The binder covers a patch of strands and loops on a DUF5666 domain-containing protein from Hyalangium. This surface mixes exposed aromatic side chains with threonines, glycines and charged residues, and the binder, a 64-residue minibinder, lays two helices across it. The structures and outcomes here are all computed, so read every effect on binding as a prediction.

Target sequence: MGTLGLVSMPALAQEPPAEVRSLREVSGPITAVNLRGGTVTVELEQANERVELRVDGDTTIFLPGRTGHLADLKAGQRVRAAYEPRERIWVAQWIELLEP

Starting binder: PSPEEKERLQQRYYRQSEEWTRRELARRGGSPEEREEIRREGRELSHRNYIEALRRLRAEEAAQ

A model of the two together, with the target as the first chain:
Amino acid sequence: MGTLGLVSMPALAQEPPAEVRSLREVSGPITAVNLRGGTVTVELEQANERVELRVDGDTTIFLPGRTGHLADLKAGQRVRAAYEPRERIWVAQWIELLEP
Amino acid sequence: PSPEEKERLQQRYYRQSEEWTRRELARRGGSPEEREEIRREGRELSHRNYIEALRRLRAEEAAQ
């Protein structure tokens, strides 16, 4: 029997699930990586729009067979990313490099 | 926590989630779409477990 981490729901100590529910996903090619600024820009294929995602030390970057760093990502690569929308710069929770 | 500690923690939970993913693929199997969804669940599990462990570690450091 497979086990996902089941979270007990004690009423007073629980973290608000709504913050997790605000997580959004995008996929598409990277158009820019800014190593100094800690950002990656992804093009939304459907909308012909771009989103700039902040990548920080808490962001998990999934590469084939391992985790990696922002420096492992390059423009032209395709990714899937989950992020937390904020006013101006959206913070990536994780970024997965898709196979070429 | 140091960057090295974070990296080790990320890798630890990635490996655990990959084992979960392999077991889940064997148990549920299915269409290419279902298999891809299972892999996605594993990556999300890896990240969530890492962040939860990191939160606990930070709380312990702050309490000392």

The binder's first helix runs along the target loop from Gly65 to His69 and reaches the target's Asp58 and Thr59. Its second helix crosses the target's strands at Glu25, Phe62, Arg80, Trp94 and Glu96. Each trial makes one or more swaps in the working design, the best binder so far, and is compared with it.

Q: What happens when the binder's Arg40 goes to Gln, Arg43 to Val and Ser46 to Met?

A: The variant ranks far lower and cannot be placed reliably on the target. In the working design, these second-helix arginines form salt bridges, Arg40 with the target's Glu25 and Arg43 with its Glu96, while Arg43 and Ser46 rest against target Phe62. Removing both positive charges is a plausible cause, though crowding by the larger methionine could also contribute.

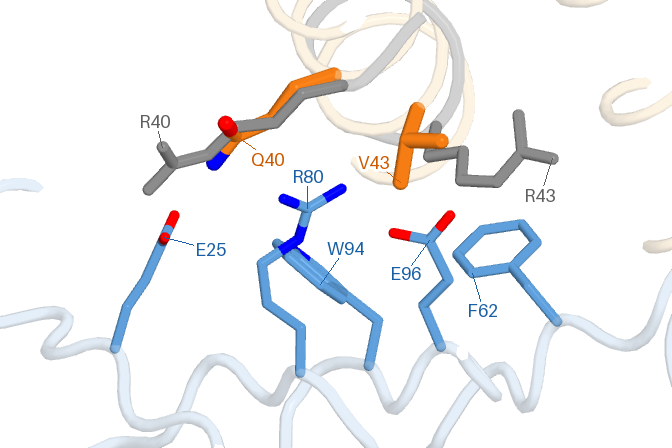
Arg43 to Val and Arg40 to Gln, overlaid on the earlier pose near target Glu25, Phe62 and Glu96, with old side chains gray, new ones orange and target residues blue. Throughout, dashed lines are the polar contacts of just the one model drawn; only those that persist from model to model count as bonds in the text.

Q: What does Tyr14 to Phe do in the first helix?

A: Computed binding goes up, and Phe14 enters the working design. Both rings lie against the target's Phe62, Gly65, Arg66 and Thr67. The pose shifts, and binder Arg40 settles more closely against target Glu25. Phenylalanine lacks only the hydroxyl, so the site may favor a ring with no polar group to accommodate.

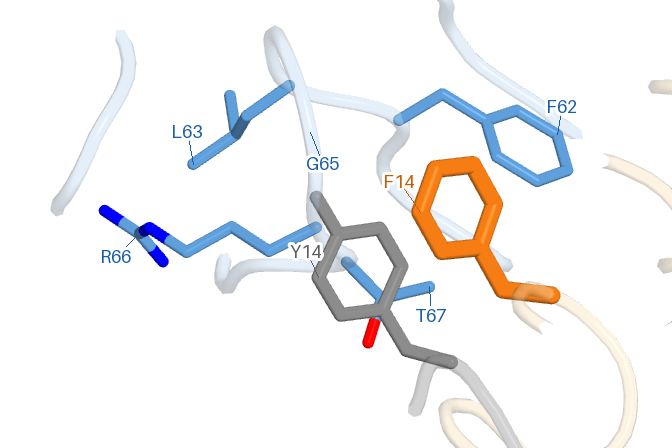
Tyr14 to Phe beside target Phe62, Gly65, Arg66 and Thr67.

Q: How do Glu7 to Leu, Glu24 to Thr and Asn49 to Pro fare together?

A: They rank much lower, and the binder's position becomes uncertain. Glu7 normally touches the target's His69, Glu24 has no lasting partner, and Asn49 only grazes the target's Val7. Proline inside the second helix is the leading suspect because it cannot donate a backbone hydrogen bond, but the trial does not isolate it.

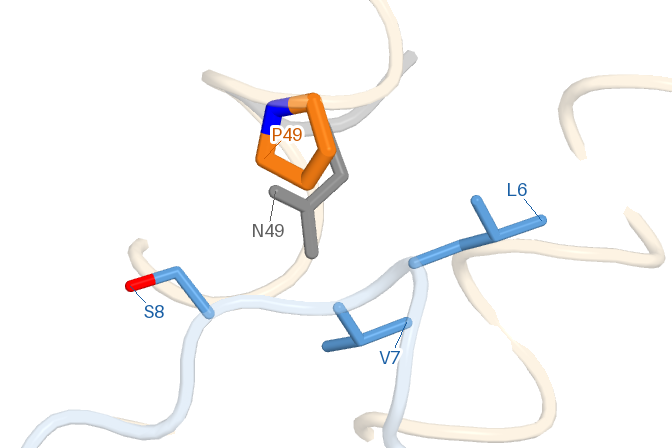
Asn49 to Pro, overlaid on the earlier pose near target Leu6, Val7 and Ser8.

Q: What about Lys6 to Gln, Arg43 to His and Arg48 to Glu?

A: These swaps are predicted to destabilize the complex, and the pose moves. Gln6 gives up the lysine's salt bridge to target Asp58 and just brushes target Gly57. His43 still meets the target's Phe62 and Glu96, but a hydrogen bond replaces the salt bridge. Position 48 has no steady contact either way. The lost charge pairs probably account for the drop.

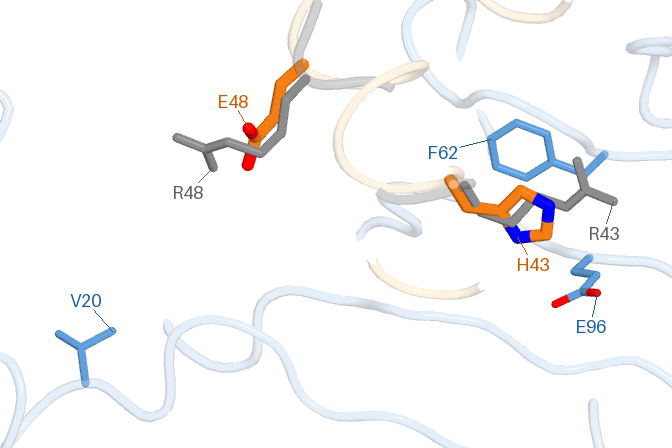
Arg43 to His and Arg48 to Glu, with target Val20, Phe62 and Glu96.

Q: What comes of Glu24 to Trp?

A: The rank is essentially unchanged, and the working design keeps Glu24. The glutamate has no steady target contact, whereas the tryptophan leans on target Leu12, as does binder Trp20 in this variant. The binder's Lys6 also gains a hydrogen bond to the target's Gly57 backbone, and its Arg48 a salt bridge to target Glu19. Added contacts do not necessarily improve predicted binding.

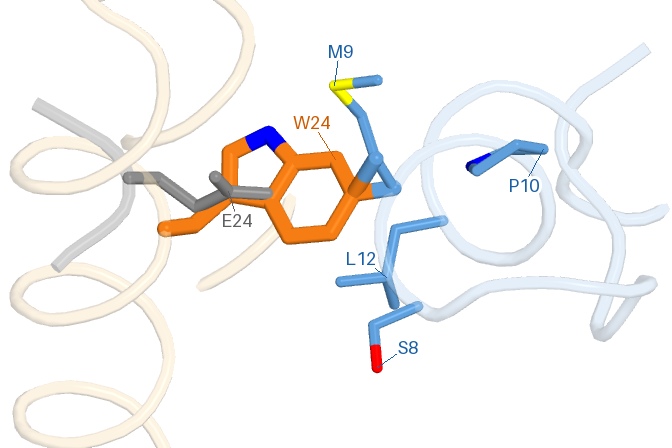
Glu24 to Trp near target Ser8, Met9, Pro10 and Leu12.

Q: How does the binder respond to Gln10 to Thr?

A: Computed binding falls sharply, leaving no dependable placement. Gln10 reaches from the first helix to hydrogen-bond with the backbone of target Thr59 and lies against target Thr67. Threonine is polar too, but probably too short to span that gap, and its branched side chain suits a helix less well.

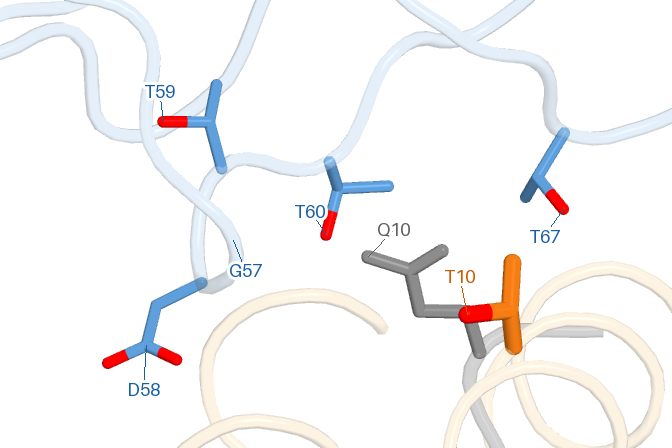
Gln10 to Thr, overlaid on the earlier pose near target Asp58, Thr59, Thr60 and Thr67.

Q: What is the effect of Phe14 to Arg?

A: It ranks far lower, and the modelled complex is unreliable. The swap replaces the ring seated between the target's Phe62 and its Gly65 to Thr67 loop with a flexible, charged chain. That likely fills the space poorly and brings a positive charge near target Arg66.

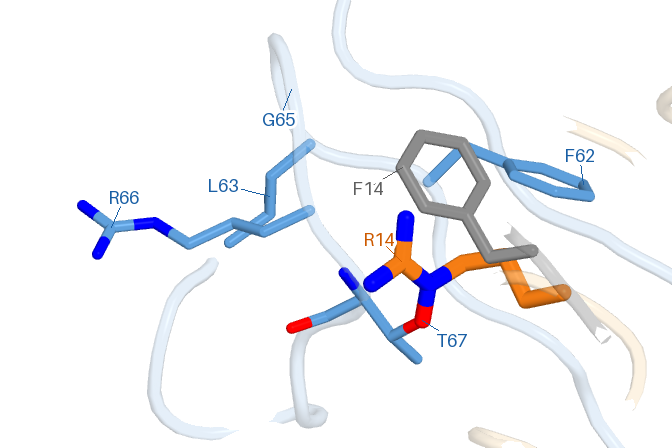
Phe14 to Arg among target Phe62, Leu63, Gly65, Arg66 and Thr67.

Q: And Glu44 to Pro, in the second helix?

A: The swap is predicted to destabilize the complex severely, and no trustworthy arrangement emerges. Glu44 hydrogen-bonds to the target's Trp94. Proline cannot make that bond and may also kink the helix between binder Arg43 and His47, both of which grip the target's strands.

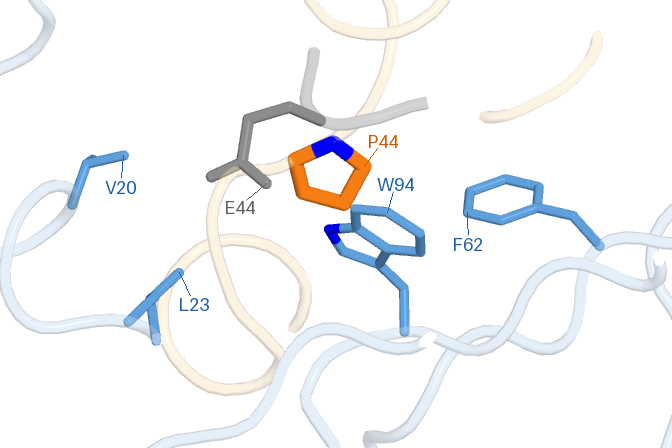
Glu44 to Pro, overlaid on the earlier pose near target Leu23, Phe62 and Trp94.

Q: Where does Phe14 to His rank?

A: Far below the working design, with the binder's placement in doubt. Histidine keeps a flat ring, but one that is smaller and much more polar. The surface formed by target Phe62 and the neighboring loop seems to need a nonpolar face as well as a flat one.

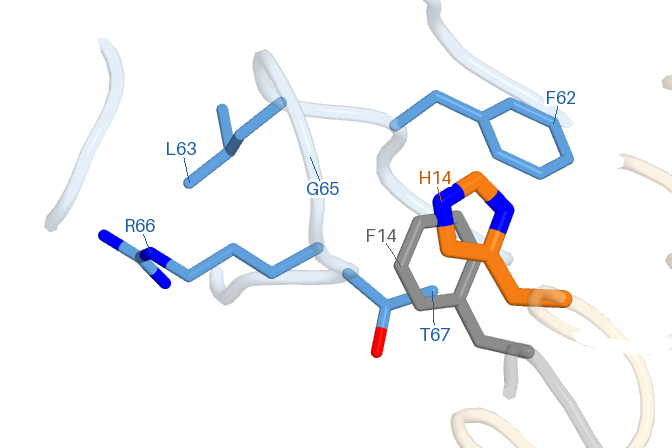
Phe14 to His beside target Phe62, Gly65, Arg66 and Thr67.

Q: What follows from Tyr13 to Val, Arg40 to Glu and Glu44 to Lys?

A: Computed binding drops steeply, and the binder finds no convincing position. Arg40 lies against the target's Trp94 and pairs with its Glu25, so a glutamate there would turn attraction into repulsion. The swaps also remove the glutamate that bonds to target Trp94, along with Tyr13, which has no steady target contact. Their separate shares are unclear.

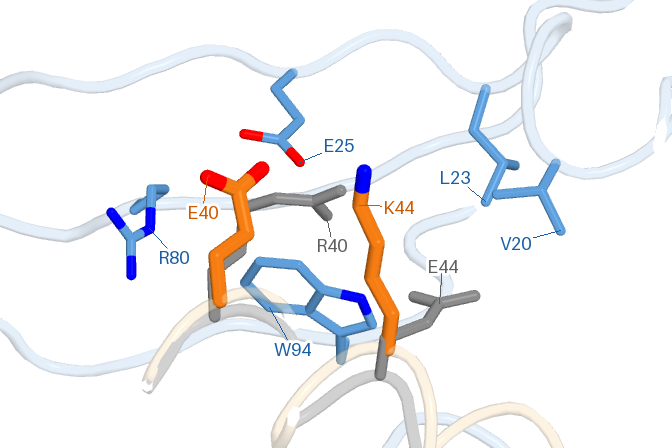
Arg40 to Glu and Glu44 to Lys, overlaid on the earlier pose near target Glu25, Arg80 and Trp94.

Q: How does Phe14 to Leu compare?

A: This variant ranks much lower. Leucine still touches the target's Phe62, Arg66 and Thr67, but it loses Gly65 and the pose shifts. Being nonpolar is apparently insufficient here. Glycine leaves the loop backbone exposed, and a broad ring probably covers it better than a branched chain does.

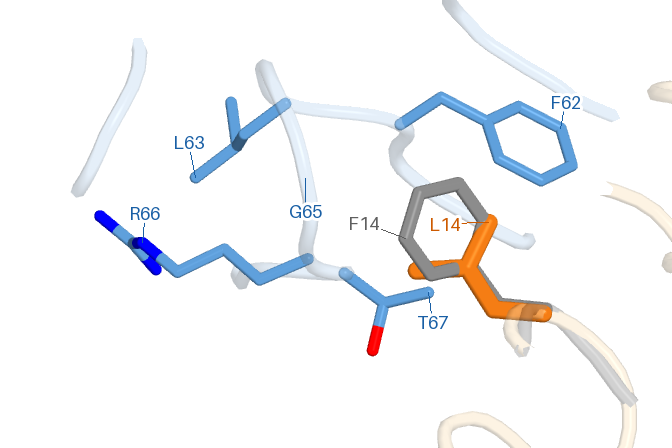
Phe14 to Leu next to target Phe62, Gly65, Arg66 and Thr67.

Q: What does Glu7 to Ile change?

A: Computed binding goes down. Both side chains rest against target His69, so the contacts alone do not explain it. The histidine may prefer a polar or acidic neighbor.

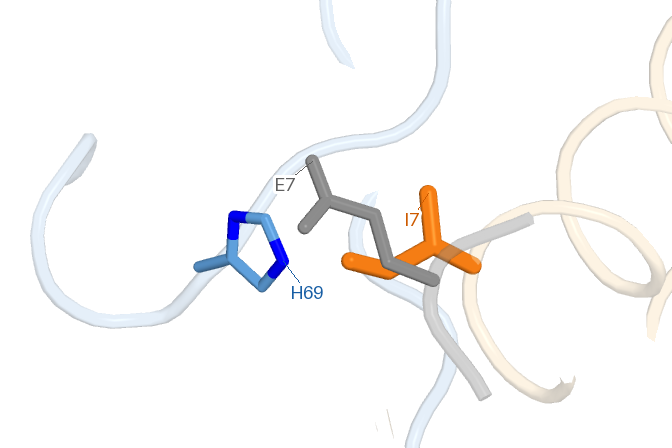
Glu7 to Ile beside target His69.

Q: What happens with Tyr13 to Val alone?

A: It ranks far lower, and the pose can no longer be trusted. Tyr13 makes no steady target contact, so the interface offers no direct explanation. The ring may support the binder's own fold or help position the adjacent Phe14. This swap could by itself account for the drop in the earlier trial that included it.

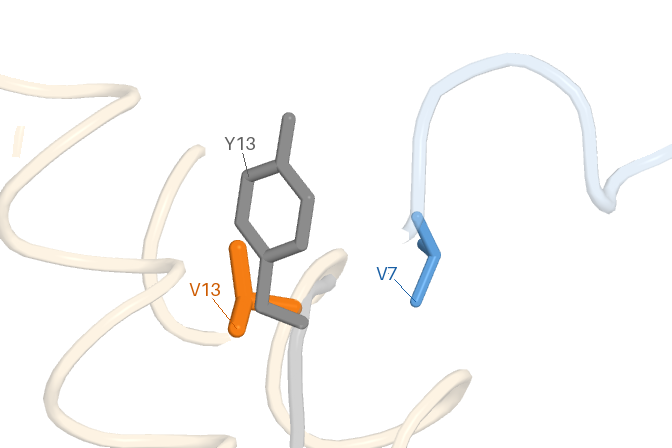
Tyr13 to Val, overlaid on the earlier pose near target Val7.

Q: How do Lys6 to Met, Glu44 to Val and Leu54 to Asp turn out?

A: Together they are predicted to destabilize the complex. Met6 loses the salt bridge to target Asp58, and Asp54 puts a negative charge beside that same residue. Val44 touches target Trp94 without the former hydrogen bond. As the pose shifts, the binder's Tyr50 and Arg58 also let go of target Asp58, and its Gln10 loses the bond to target Thr59. Much of the damage therefore seems to center on the target's aspartate.

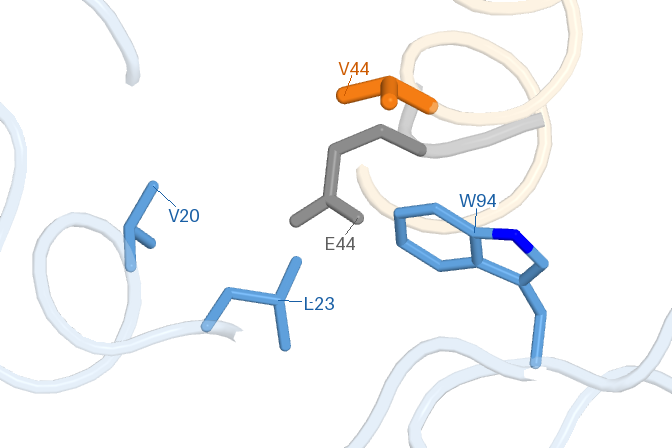
Glu44 to Val with target Val20, Leu23 and Trp94.

Q: What about combining Tyr13 to Ser, Phe14 to Tyr and Leu45 to Pro?

A: The combination ranks much lower. Tyr14 keeps the ring's contacts and adds a hydrogen bond to the backbone of target Gly65, while Ser13 has no steady partner. Pro45 gives up the leucine's contact with target Val7, and binder Arg40 loses its salt bridge to target Glu25. Losing Tyr13 and putting proline in the second helix are both plausible causes, and the extra hydrogen bond does not make up the difference.

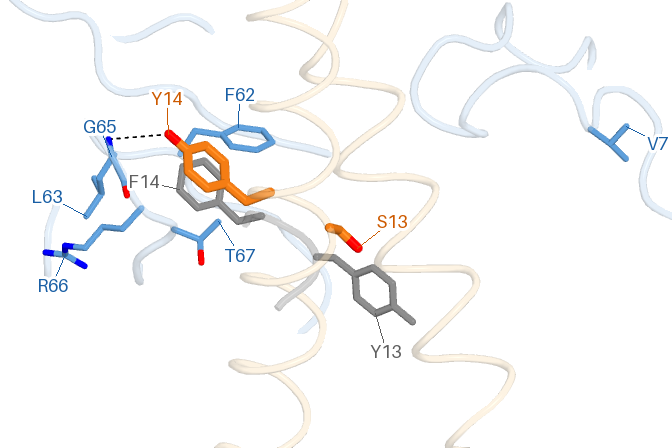
Phe14 to Tyr and Tyr13 to Ser, with target Val7, Phe62, Gly65 and Arg66.

Q: What results from Glu7 to Asp with Gln11 to Leu?

A: The pair ranks higher, and both swaps join the working design. Asp7 hydrogen-bonds to target His69, which the glutamate only touched. Leu11 lies along target Arg66, whereas the glutamine just skimmed target Thr67. Binder Lys6 also gains a bond to the target's Gly57 backbone, and binder Gln10 meets target Thr60. The first helix appears better seated, though neither swap can take sole credit.

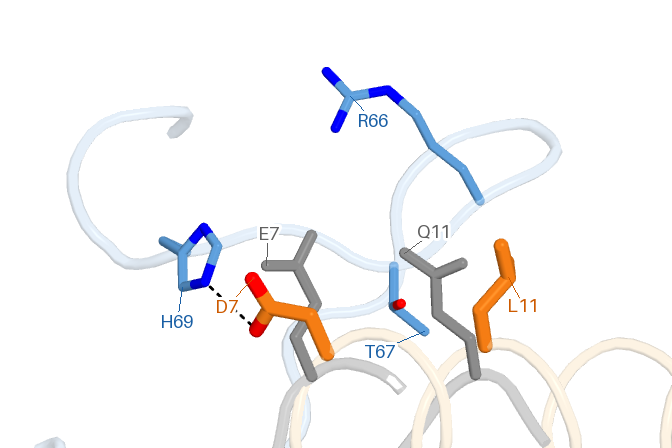
Gln11 to Leu and Glu7 to Asp beside target Arg66, Thr67 and His69.

Q: How does Leu45 to Arg fare?

A: Computed binding goes down. Neither residue holds a steady target contact in this comparison, so the effect looks indirect. The pose shifts, and binder Arg40 leaves target Trp94 and comes near the like charge of target Arg80.

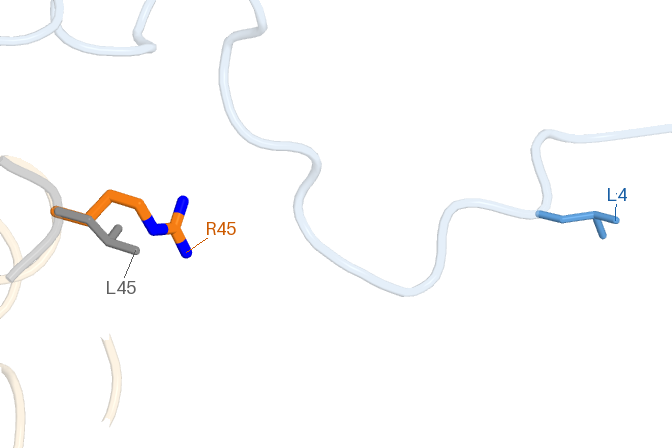
Leu45 to Arg near target Leu4.

Q: And Lys6 to Arg?

A: It ranks lower despite keeping the charge. Lys6 bonds to the target's Gly57 backbone and forms a salt bridge with its Asp58, but arginine merely brushes the glycine. In the shifted pose, binder Gln10 loses target Thr60 and binder Arg40 loses target Trp94. Lysine's compact tip probably fits this spot better than arginine's broad one.

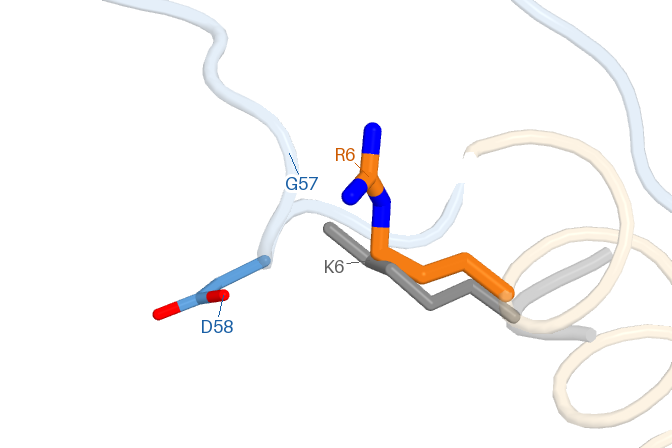
Lys6 to Arg beside target Gly57 and Asp58.

Q: What do Leu11 to Gln, Glu36 to Tyr and Glu44 to His do together?

A: They are predicted to stabilize the complex, and all three are carried forward. Tyr36 trades a salt bridge with target Arg80 for a hydrogen bond and close packing against it. His44 keeps a hydrogen bond to target Trp94, adds one to target Glu25, and nestles against the target's Leu23 and Trp94. Restoring Gln11 gives up the contact with target Arg66. The gain probably comes from the second helix, where two acids are removed near an already acidic surface, but no swap is tested alone.

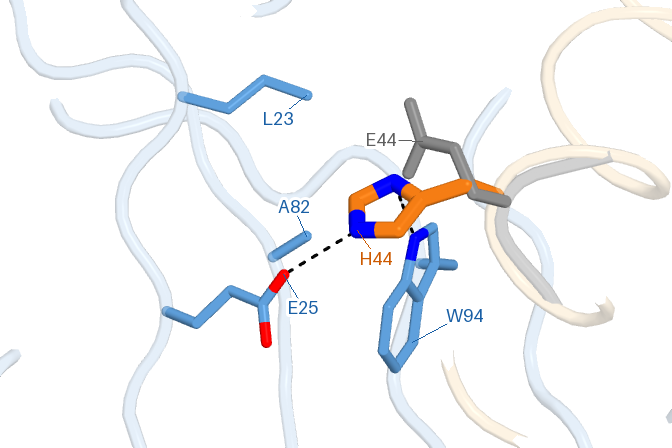
Glu44 to His, with the old binder overlaid on the new pose, near target Leu23, Glu25, Ala82 and Trp94.

That working design is the best overall. It ranks far higher than the start and has a confidently modelled interface, with four net swaps: Glu7 to Asp, Tyr14 to Phe, Glu36 to Tyr and Glu44 to His.

Final binder: PSPEEKDRLQQRYFRQSEEWTRRELARRGGSPEERYEIRREGRHLSHRNYIEALRRLRAEEAAQ

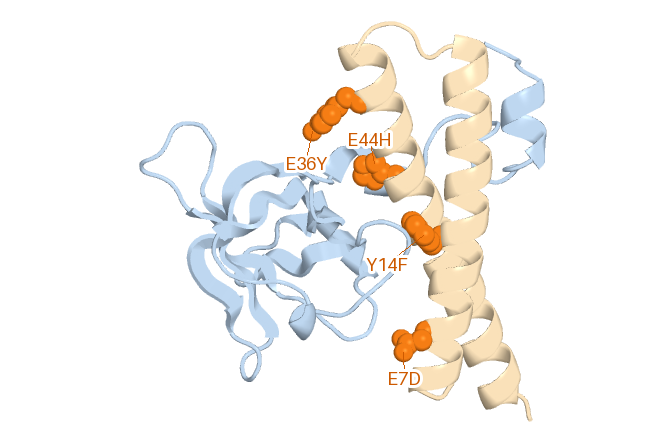
The whole final complex, with the target pale blue, the binder pale orange and side chains that differ from the start as orange spheres.

On the binder's first helix, the predictions favor phenylalanine at 14 against the target's Phe62 and adjoining loop. They also favor glutamine at 10 to reach the target's Thr59 backbone, lysine at 6 for its Gly57 and Asp58, and a hydrogen-bonding aspartate at 7 for its His69.

On the second helix, they favor keeping arginines at 40 and 43 opposite target Glu25 and Glu96. Polar rings at 36 and 44 appear to suit target Arg80 and Trp94, though that evidence comes from a combined trial. Binder His47, bonded to target Thr60 and Gln93, and binder Tyr50 and Arg58, beside target Asp58, complete the interface but are never swapped.

The predictions argue against prolines within the helices, acids facing the target's Glu25 or Asp58, and charged, smaller or nonaromatic residues at binder position 14. They also favor retaining the binder's Tyr13 and Leu45, which matter even without a steady hold on the target.